The target is a DUF4240 domain-containing protein from Gemmataceae.

Target sequence (possibly one domain of the protein): MVNDDDVRVEFDPEREIPEWFWDRIDQGGHDPVRFLEVARQMDRTALAELIRLFDELANLFVHPPFRPPFPTLDAYLEDTGYWVLSQGKDFFHRVWQDPASFWDLKRRDVSVTLAEQSFQGIPDSVWAERFPDEDVPGHRQA

Starting nanobody, numbered sequentially along the chain: QVQLVESGGGLVQAGGSLRLSCAASGSISGAYLVGWYRQAPGKQRELVAAIVNGVHLYYADSVKGRFTLSRDNAKNTVYLQMNSLKPEDTAVYYCNVFMRTAYWGQGTQVTVSS

The two are predicted to dock like this:
Amino acid sequence: MVNDDDVRVEFDPEREIPEWFWDRIDQGGHDPVRFLEVARQMDRTALAELIRLFDELANLFVHPPFRPPFPTLDAYLEDTGYWVLSQGKDFFHRVWQDPASFWDLKRRDVSVTLAEQSFQGIPDSVWAERFPDEDVPGHRQA
Amino acid sequence: QVQLVESGGGLVQAGGSLRLSCAASGSISGAYLVGWYRQAPGKQRELVAAIVNGVHLYYADSVKGRFTLSRDNAKNTVYLQMNSLKPEDTAVYYCNVFMRTAYWGQGTQVTVSS
């Protein structure tokens, strides 16, 4: 029997996720257009922090126990993570406490629903518009 | 990877209409933002209209009710129908697709004479 790593042992959302992140998500109101408007009003430093944190938090979901016991692409898990975060703090907390519920989100024809209410890529698109000579923060430092 | 070609710009009198087209060389169904920006001389580039996450329509306040964004997925083409044009709409219009990076068309000039 092999024990898998559990990302929740090393990451405590109550300590690690600042309230300003959830405030920004709440300003989006489950509406990607409203969130686009929120991002377009943020200054450079705030936007970079949002991009980095959003990506970092979504990436938590590519690890056990949110990674399912069957083959799954990291990109699918990361996309689902962005969608979960986009639903707000309470919804995130429910999924964080029940990893099996995360697996079911991906299985259903959720890609359409995820696109409709996900904030993924929206801050990044604002960065690319405003700072076209600079890489989007977060993924690669090389 | 994705090449964007705009068409449909030109000279039109105030009150007239134009339809811009942006043909993509490949699928853009997965883009986080697909839309149109414009830039007038001496001004910053402005987001005019966009499809956000595939289904949500954004319009700048200055064009609401006059411009309509649509797409034809079978042709990988995005359209901007511009009605009731004003001299203030004069600009170079750029098609934009954001996936992992931004892709831009070459721009098409729209000139609205009074």
């Amino acid at each position: 029997m092999v024990n898998d790593d559990d990302v929740r042992v090393e990451f405590d959302p109550e300590r690690e996720i600042p309230e300003w992140f959830w405030d920004r998500i709440d300003q989006g109101g489950h509406d990607p257009v409203r969130f686009l408007e929120v991002a377009r009003q943020m200054d450079r430093t705030a936007l970079a922090e949002l991009i980095r944190l959003f990506d970092e938090l979504a990436n938590l979901f590519v690890h056990p126990p949110f990674r399912p016991p069957f083959p799954t692409l990291d990109a699918y898990l990361e996309d689902t993570g962005y969608w979960v975060l986009s639903q707000g703090k309470d919804f995130f907390h429910r999924v964080w406490q029940d990893p099996a519920s995360f697996w079911d989100l991906k299985r259903r024809d959720v890609s359409v629903t995820l696109a409709e209410q996900s904030f993924q890529g929206i801050p990044d698109s604002v960065w690319a518009e405003r700072f076209p000579d600079e890489d989007v923060p977060g993924h690669r430092q090389a | 990877q994705v090449q964007l070609v705009e068409s449909g710009g030109g000279l039109v009198q105030a009150g007239g209409s134009l339809r811009l087209s942006c043909a993509a060389s490949g699928s853009i169904s997965g883009a986080y933002l697909v839309g149109w920006y414009r830039q007038a001389p001496g001004k910053q580039r402005e987001l005019v209209a966009a499809i956000v996450n595939g289904v949500h329509l954004y319009y700048a306040d200055s064009v609401k009710g006059r411009f309509t964004l649509s797409r034809d997925n079978a042709k990988n083409t995005v359209y901007l129908q511009m009605n009731s044009l004003k001299p203030e709409d004069t600009a170079v219009y750029y098609c934009n697709v954001f996936m992992r990076t931004a892709y831009w068309g070459q721009g098409t000039q729209v000139t609205v004479s009074s």

All structures and binding changes described here are computational predictions rather than experimental observations.

## Mutant 1: F98V

The F98V variant shows a large loss in predicted affinity. In the starting design, our first template, CDR3 residue F98 lies against the target's helical residues D124, S125 and A128. With valine, the model finds no reliable binding arrangement. A short, branched side chain probably cannot cover the surface that the ring does.

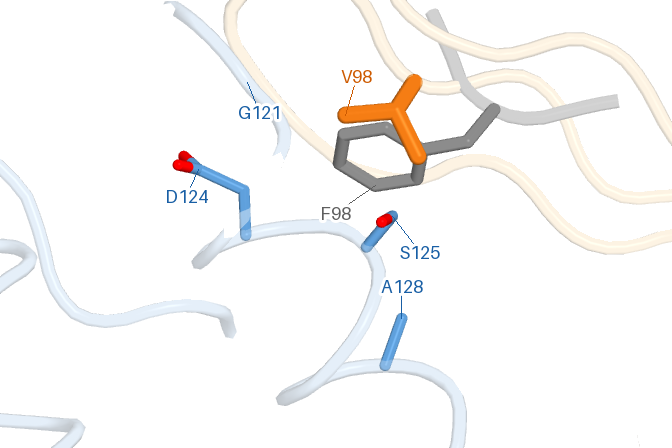
F98V beside target residues D124, S125 and A128, with the old side chain gray, the new one orange and the target's residues blue. In every panel, a dashed line is a polar contact in that particular model; the discussion ignores those that don't recur across predictions.

## Mutant 2: H56W

H56W is predicted to make the binder much looser than the template. H56, in CDR2, touches target residues P32 and E116 and hydrogen-bonds to the E116 backbone. The tryptophan mutant cannot be placed with confidence, perhaps because its larger double ring cannot fit while preserving that bond.

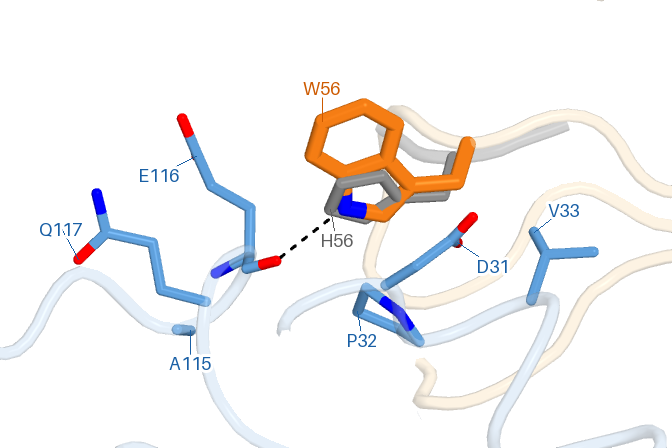
H56W near target residues P32, V33 and E116.

## Mutant 3: N53D+F98L

It seems from the model that N53D+F98L is strongly unfavorable to binding, and no dependable complex emerges. CDR2 residue N53 hydrogen-bonds to the backbone of target S118. Aspartate lacks its donor group and brings negative charge near target E116, while leucine removes the flat ring at 98. Either could be responsible.

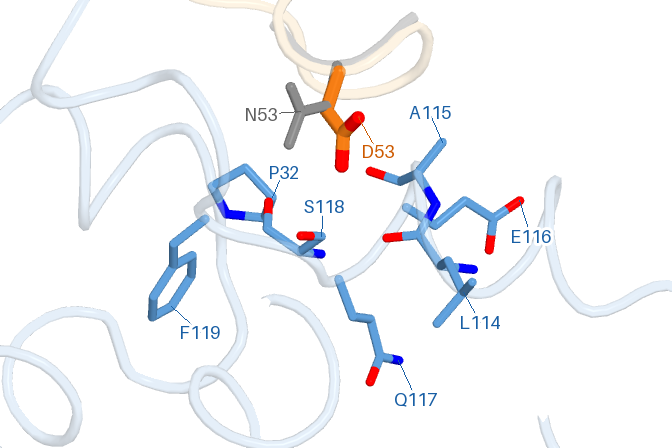
N53D near target residues E116, Q117 and S118, with the variant laid onto the earlier design's pose.

## Mutant 4: V55R+H56K+Y58I

The V55R+H56K+Y58I variant's predicted grip is far looser than before. In the template, these CDR2 residues cover neighboring ground: V55 touches target E116, H56 touches P32 and E116, and Y58 lies across target V33, L36 and E37. The mutant's position is uncertain, so added positive charge alone does not seem to secure this acidic surface.

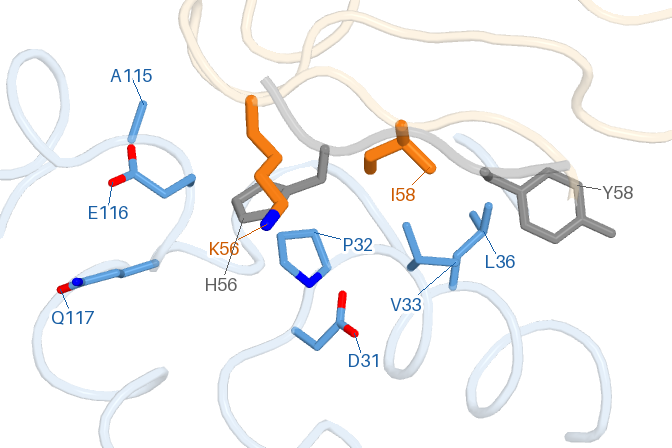
H56K and Y58I near target residues P32, V33, L36 and E116.

## Mutant 5: H56F+F98S

H56F+F98S is a large predicted regression from the template and yields no trustworthy pose. Phenylalanine cannot make histidine's side-chain hydrogen bonds near target E116, and serine is too small to span target D124, S125 and A128. With both sites disturbed, we cannot divide the blame.

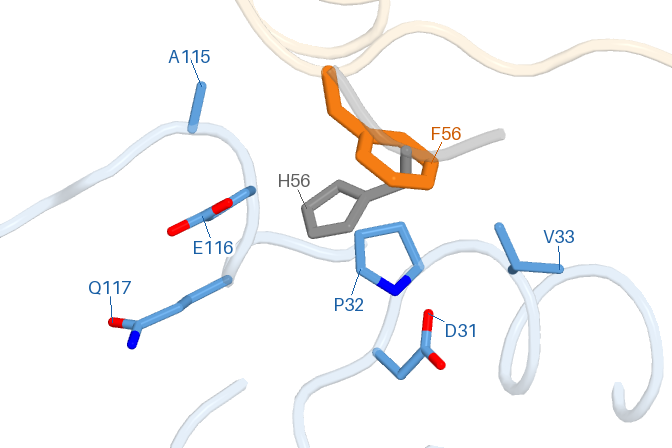
H56F near target residues P32, V33 and E116.

## Mutant 6: F98H

F98H brings a steep drop in predicted affinity. Histidine still touches target D124 and S125 and adds a hydrogen bond to S125, but it no longer reaches A128. Elsewhere, binder R100 gains a salt bridge to target E78, while binder L47 and H56 lose packing against target R40 and E116, respectively. The new polar contacts apparently do not repay the lost packing.

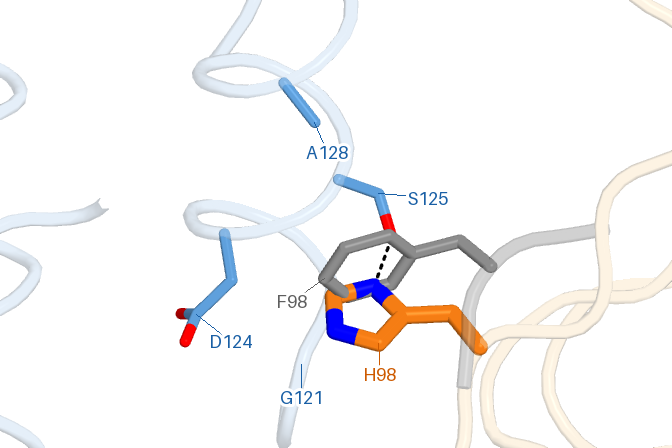
F98H beside target residues D124, S125 and A128.

## Mutant 7: L33K+Y58E+F98I

L33K+Y58E+F98I likely makes a far looser binder, according to the model, which cannot settle on a complex. CDR1 residue L33 normally rests against target L36 and S125. Lysine puts a charge into that partly nonpolar site, glutamate at 58 risks repelling target E37, and isoleucine removes the ring at 98. None is isolated here.

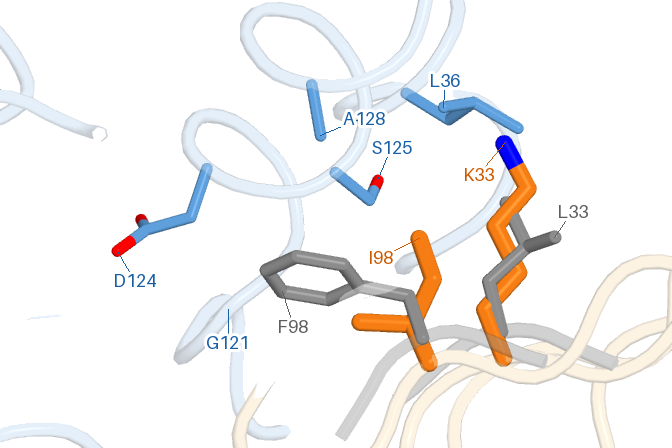
F98I and L33K near target residues L36, D124, S125 and A128, with the variant laid onto the earlier design's pose.

## Mutant 8: Y58S+F98Y

Y58S+F98Y appears highly unfavorable to predicted binding, with no convincing arrangement on the target. Serine gives up the ring that covers target V33, L36 and E37, whereas tyrosine keeps the ring at 98 and adds a hydroxyl. Y58S is the more drastic substitution, though this mutant alone cannot establish it as the cause.

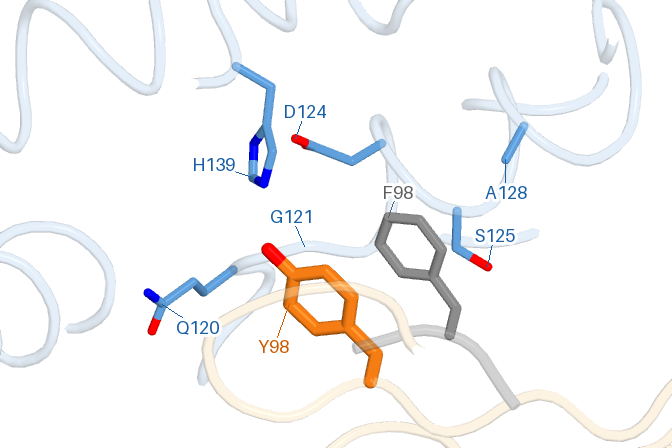
F98Y beside target residues D124, S125 and A128.

## Mutant 9: H56N

The H56N variant's modelled grip is tighter than before, and it becomes the template. Asparagine keeps the contact with target P32 and the hydrogen bond to the E116 backbone, while giving up packing against E116. Binder N53 gains a bond to the target's Q120 backbone and a contact with I122, although binder L33 leaves target S125. The smaller side chain may let CDR2 settle more closely.

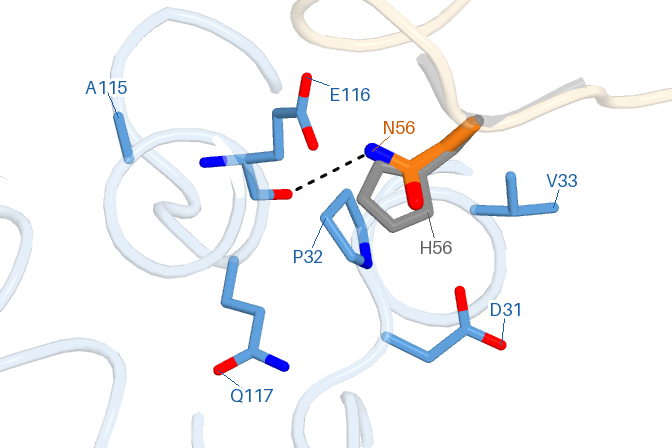
H56N near target residues P32, V33 and E116.

## Mutant 10: Y32Q+R100T+T101H

Y32Q+R100T+T101H is predicted to fall far behind the new template. CDR1 residue Y32 hydrogen-bonds to target Q120 and packs against Q120 and G121; glutamine keeps only G121. In CDR3, R100 merely grazes target Q141, and neither T100 nor either residue at 101 makes a lasting contact.

Binder N53 also loses its new contacts with Q120 and I122, and L33 trades target L36 for S125. Weaker engagement around Q120 is a plausible cause, but the CDR3 substitutions could act indirectly.

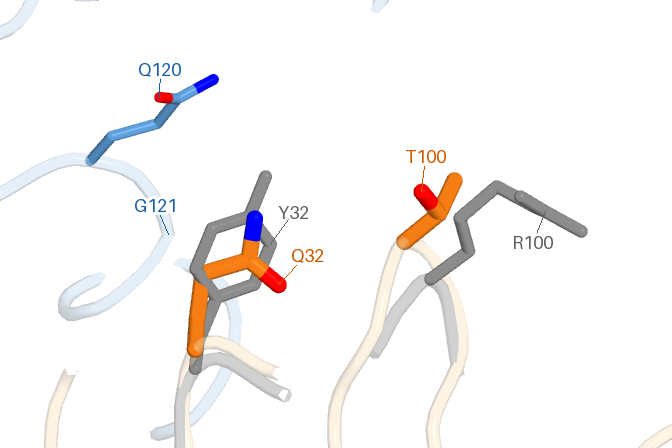
Y32Q and R100T, with target residues Q120 and G121.

## Mutant 11: Y32N+N56D

The Y32N+N56D variant suffers a large predicted affinity loss and has no well-defined pose. Asparagine removes the ring that meets target Q120 and G121. Aspartate at 56 keeps asparagine's shape but cannot donate a side-chain hydrogen bond, and its charge may repel target E116.

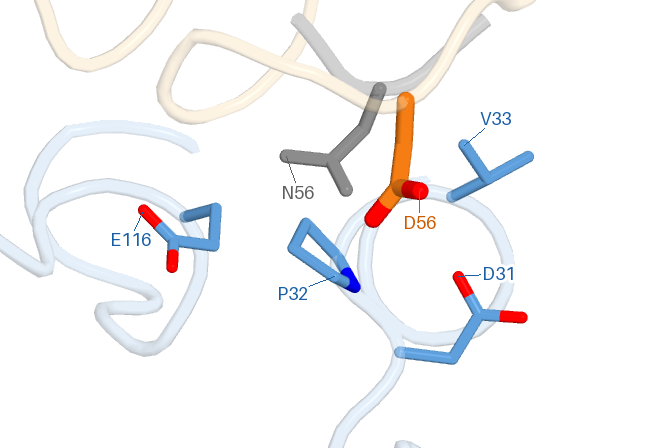
N56D near target residues D31, P32 and E116.

## Mutant 12: Y32N+F98Y

Y32N+F98Y is expected to make the binder tighter, and both substitutions enter the template. N32 hydrogen-bonds to the backbone of target Q120 and still touches G121, while Y98 retains D124, S125 and A128. At target E129, binder R45 gains a salt bridge and W104 gains packing. Binder L33 regains target S125, and V52 loses target V33.

Neither substitution can take sole credit. Their tolerance here does, however, point toward Y58S and N56D as the liabilities in mutants 8 and 11.

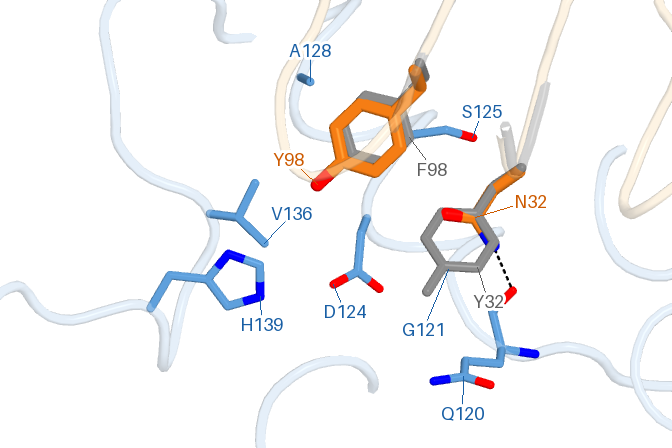
F98Y and Y32N near target residues Q120, G121, D124, S125 and A128.

## Mutant 13: N32V+N53K+N56H

It seems from the predictions that N32V+N53K+N56H is favorable to binding, so this mutant becomes the template. V32 gives up the Q120 backbone bond but packs against target G121 and I122. K53 loses asparagine's bond to the S118 backbone, keeps the one to Q120, and stretches along target P32, E116, S118 and I122. H56 preserves both of N56's contacts.

Binder V52 recovers target V33, while L33 loses S125 and Y58 loses L36. Lysine's long chain and positive charge plausibly suit this acidic neighborhood, but the gain belongs to the trio.

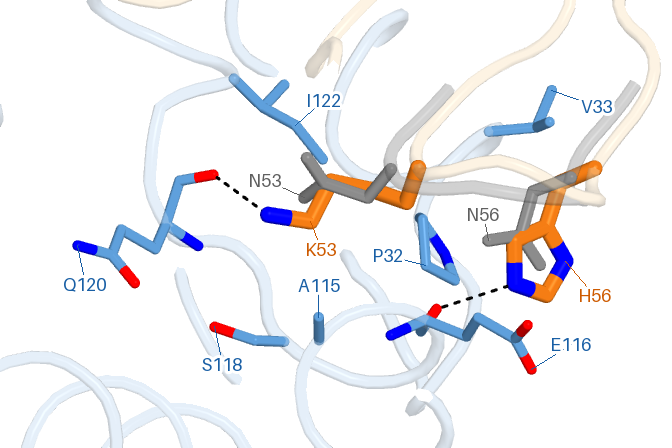
N53K and N56H near target residues P32, E116, S118, Q120 and I122.

## Mutant 14: Y98F

The Y98F variant's computed grip is about as tight as before, so the template keeps tyrosine. Both rings cover target D124, S125 and A128, and framework residue Y37 gains a hydrogen bond to target E129. In this background, the ring seems to matter and its hydroxyl very little.

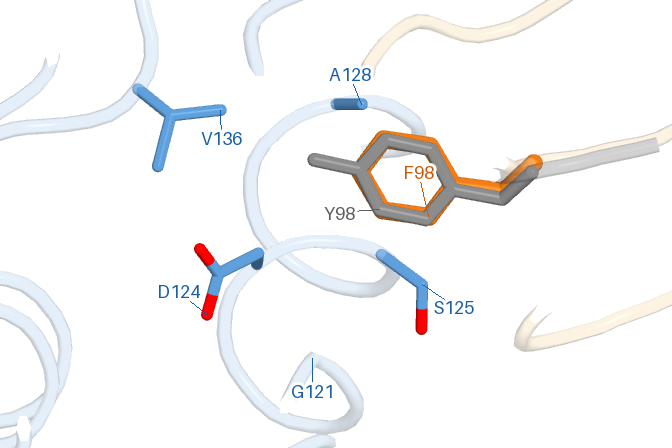
Y98F beside target residues D124, S125 and A128.

## Mutant 15: A102W

A102W is a predicted regression from the template. CDR3 residue A102 only brushes target A128, whereas tryptophan packs against S125, A128 and E129 and hydrogen-bonds to the S125 backbone. These contacts do not explain the loss, and they show that a fuller interface need not mean better predicted binding.

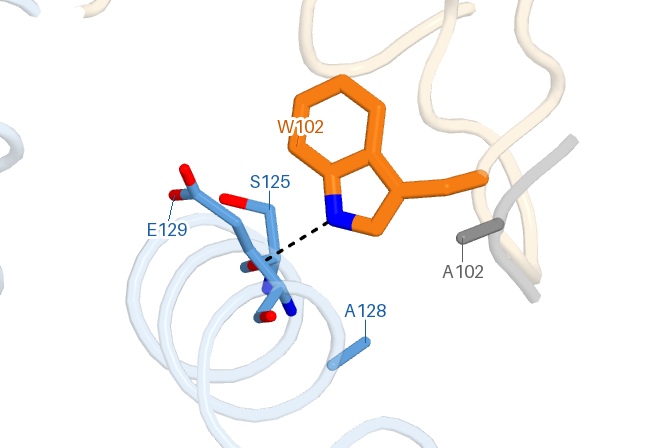
A102W beside target residues S125, A128 and E129.

## Mutant 16: V32L+K53Q+L57G

V32L+K53Q+L57G sharply lowers predicted affinity and leaves the pose unresolved. Leucine changes the shape presented to target G121 and I122, and glutamine removes lysine's charge and some of its reach. CDR2 residue L57 has only slight contact with target V33, but glycine could make the loop more flexible. Any of the three may contribute.

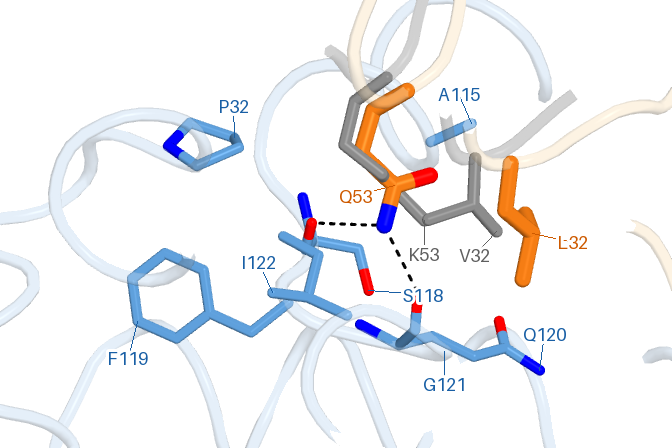
K53Q and V32L near target residues P32, S118, Q120, G121 and I122.

## Mutant 17: H56Y+L57I+Y98F

H56Y+L57I+Y98F likely makes the binder looser than the template, the model suggests. Y56 packs against target P32, V33 and E116 but lacks the E116 backbone bond. I57 remains peripheral, and F98 keeps Y98's contacts. Binder Y37 bonds to target E129, and Y58 regains target L36.

Since Y98F alone is neutral, the missing bond at 56 is the leading suspect, although L57I is not excluded.

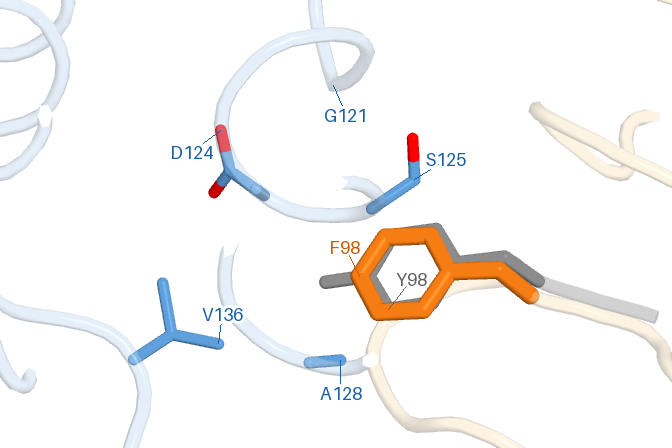
Y98F beside target residues D124, S125 and A128.

## Mutant 18: L57Q+Y98W

L57Q+Y98W appears unfavorable to predicted binding. Q57, like leucine, just skims target V33. W98 keeps target D124, S125 and A128 and extends to V136, while binder Y37 and Y58 again pick up target E129 and L36. The contacts offer no clear explanation, and either substitution may carry the cost.

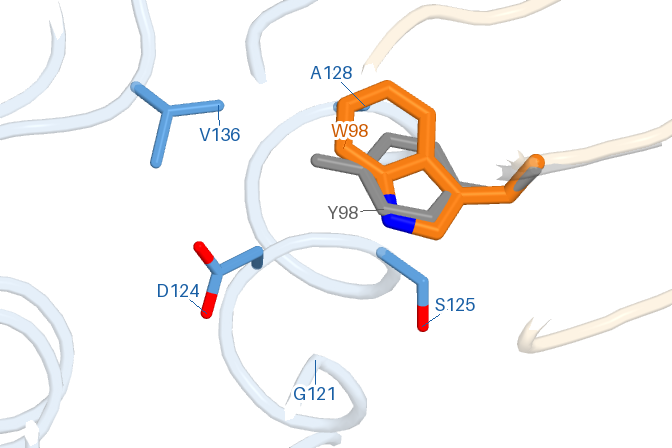
Y98W beside target residues D124, S125, A128 and V136.

## What the target wants

The best design is mutant 13, which differs from the start by Y32V+N53K+F98Y. It has a confidently modelled interface and is predicted to bind far better than the starting nanobody.

Final sequence: QVQLVESGGGLVQAGGSLRLSCAASGSISGAVLVGWYRQAPGKQRELVAAIVKGVHLYYADSVKGRFTLSRDNAKNTVYLQMNSLKPEDTAVYYCNVYMRTAYWGQGTQVTVSS

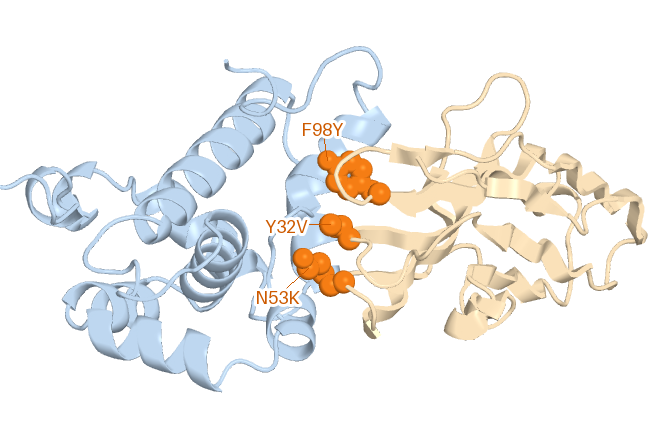
The whole final complex, with the target pale blue, the binder pale orange and the side chains that differ from the start as orange spheres.

The predictions favor phenylalanine or tyrosine at binder position 98, lying across target D124, S125 and A128. Valine and histidine each fare far worse, and every combination with another residue there also loses ground.

In CDR2, they favor histidine or asparagine at 56, compact residues that touch target P32 and hydrogen-bond to the E116 backbone. Lysine at 53, reaching between target P32 and the Q120 backbone, and valine at 32, against target G121 and I122, do well together, though neither is tested alone. Y58 is worth keeping against target V33 and E37, since every mutant replacing it fares badly, always alongside other substitutions.

The remaining support comes from binder L33 on target L36, V52 on target P32, V33 and I122, and V55 on E116. The framework contributes too, with L47 against target R40 and with Y37, R45 and W104 around target E129.

The predictions discourage tryptophan at 56 or 102. On the weaker evidence of combined substitutions, they also discourage other large rings at 56 and acidic side chains at 53, 56 or 58, near the target's own glutamates.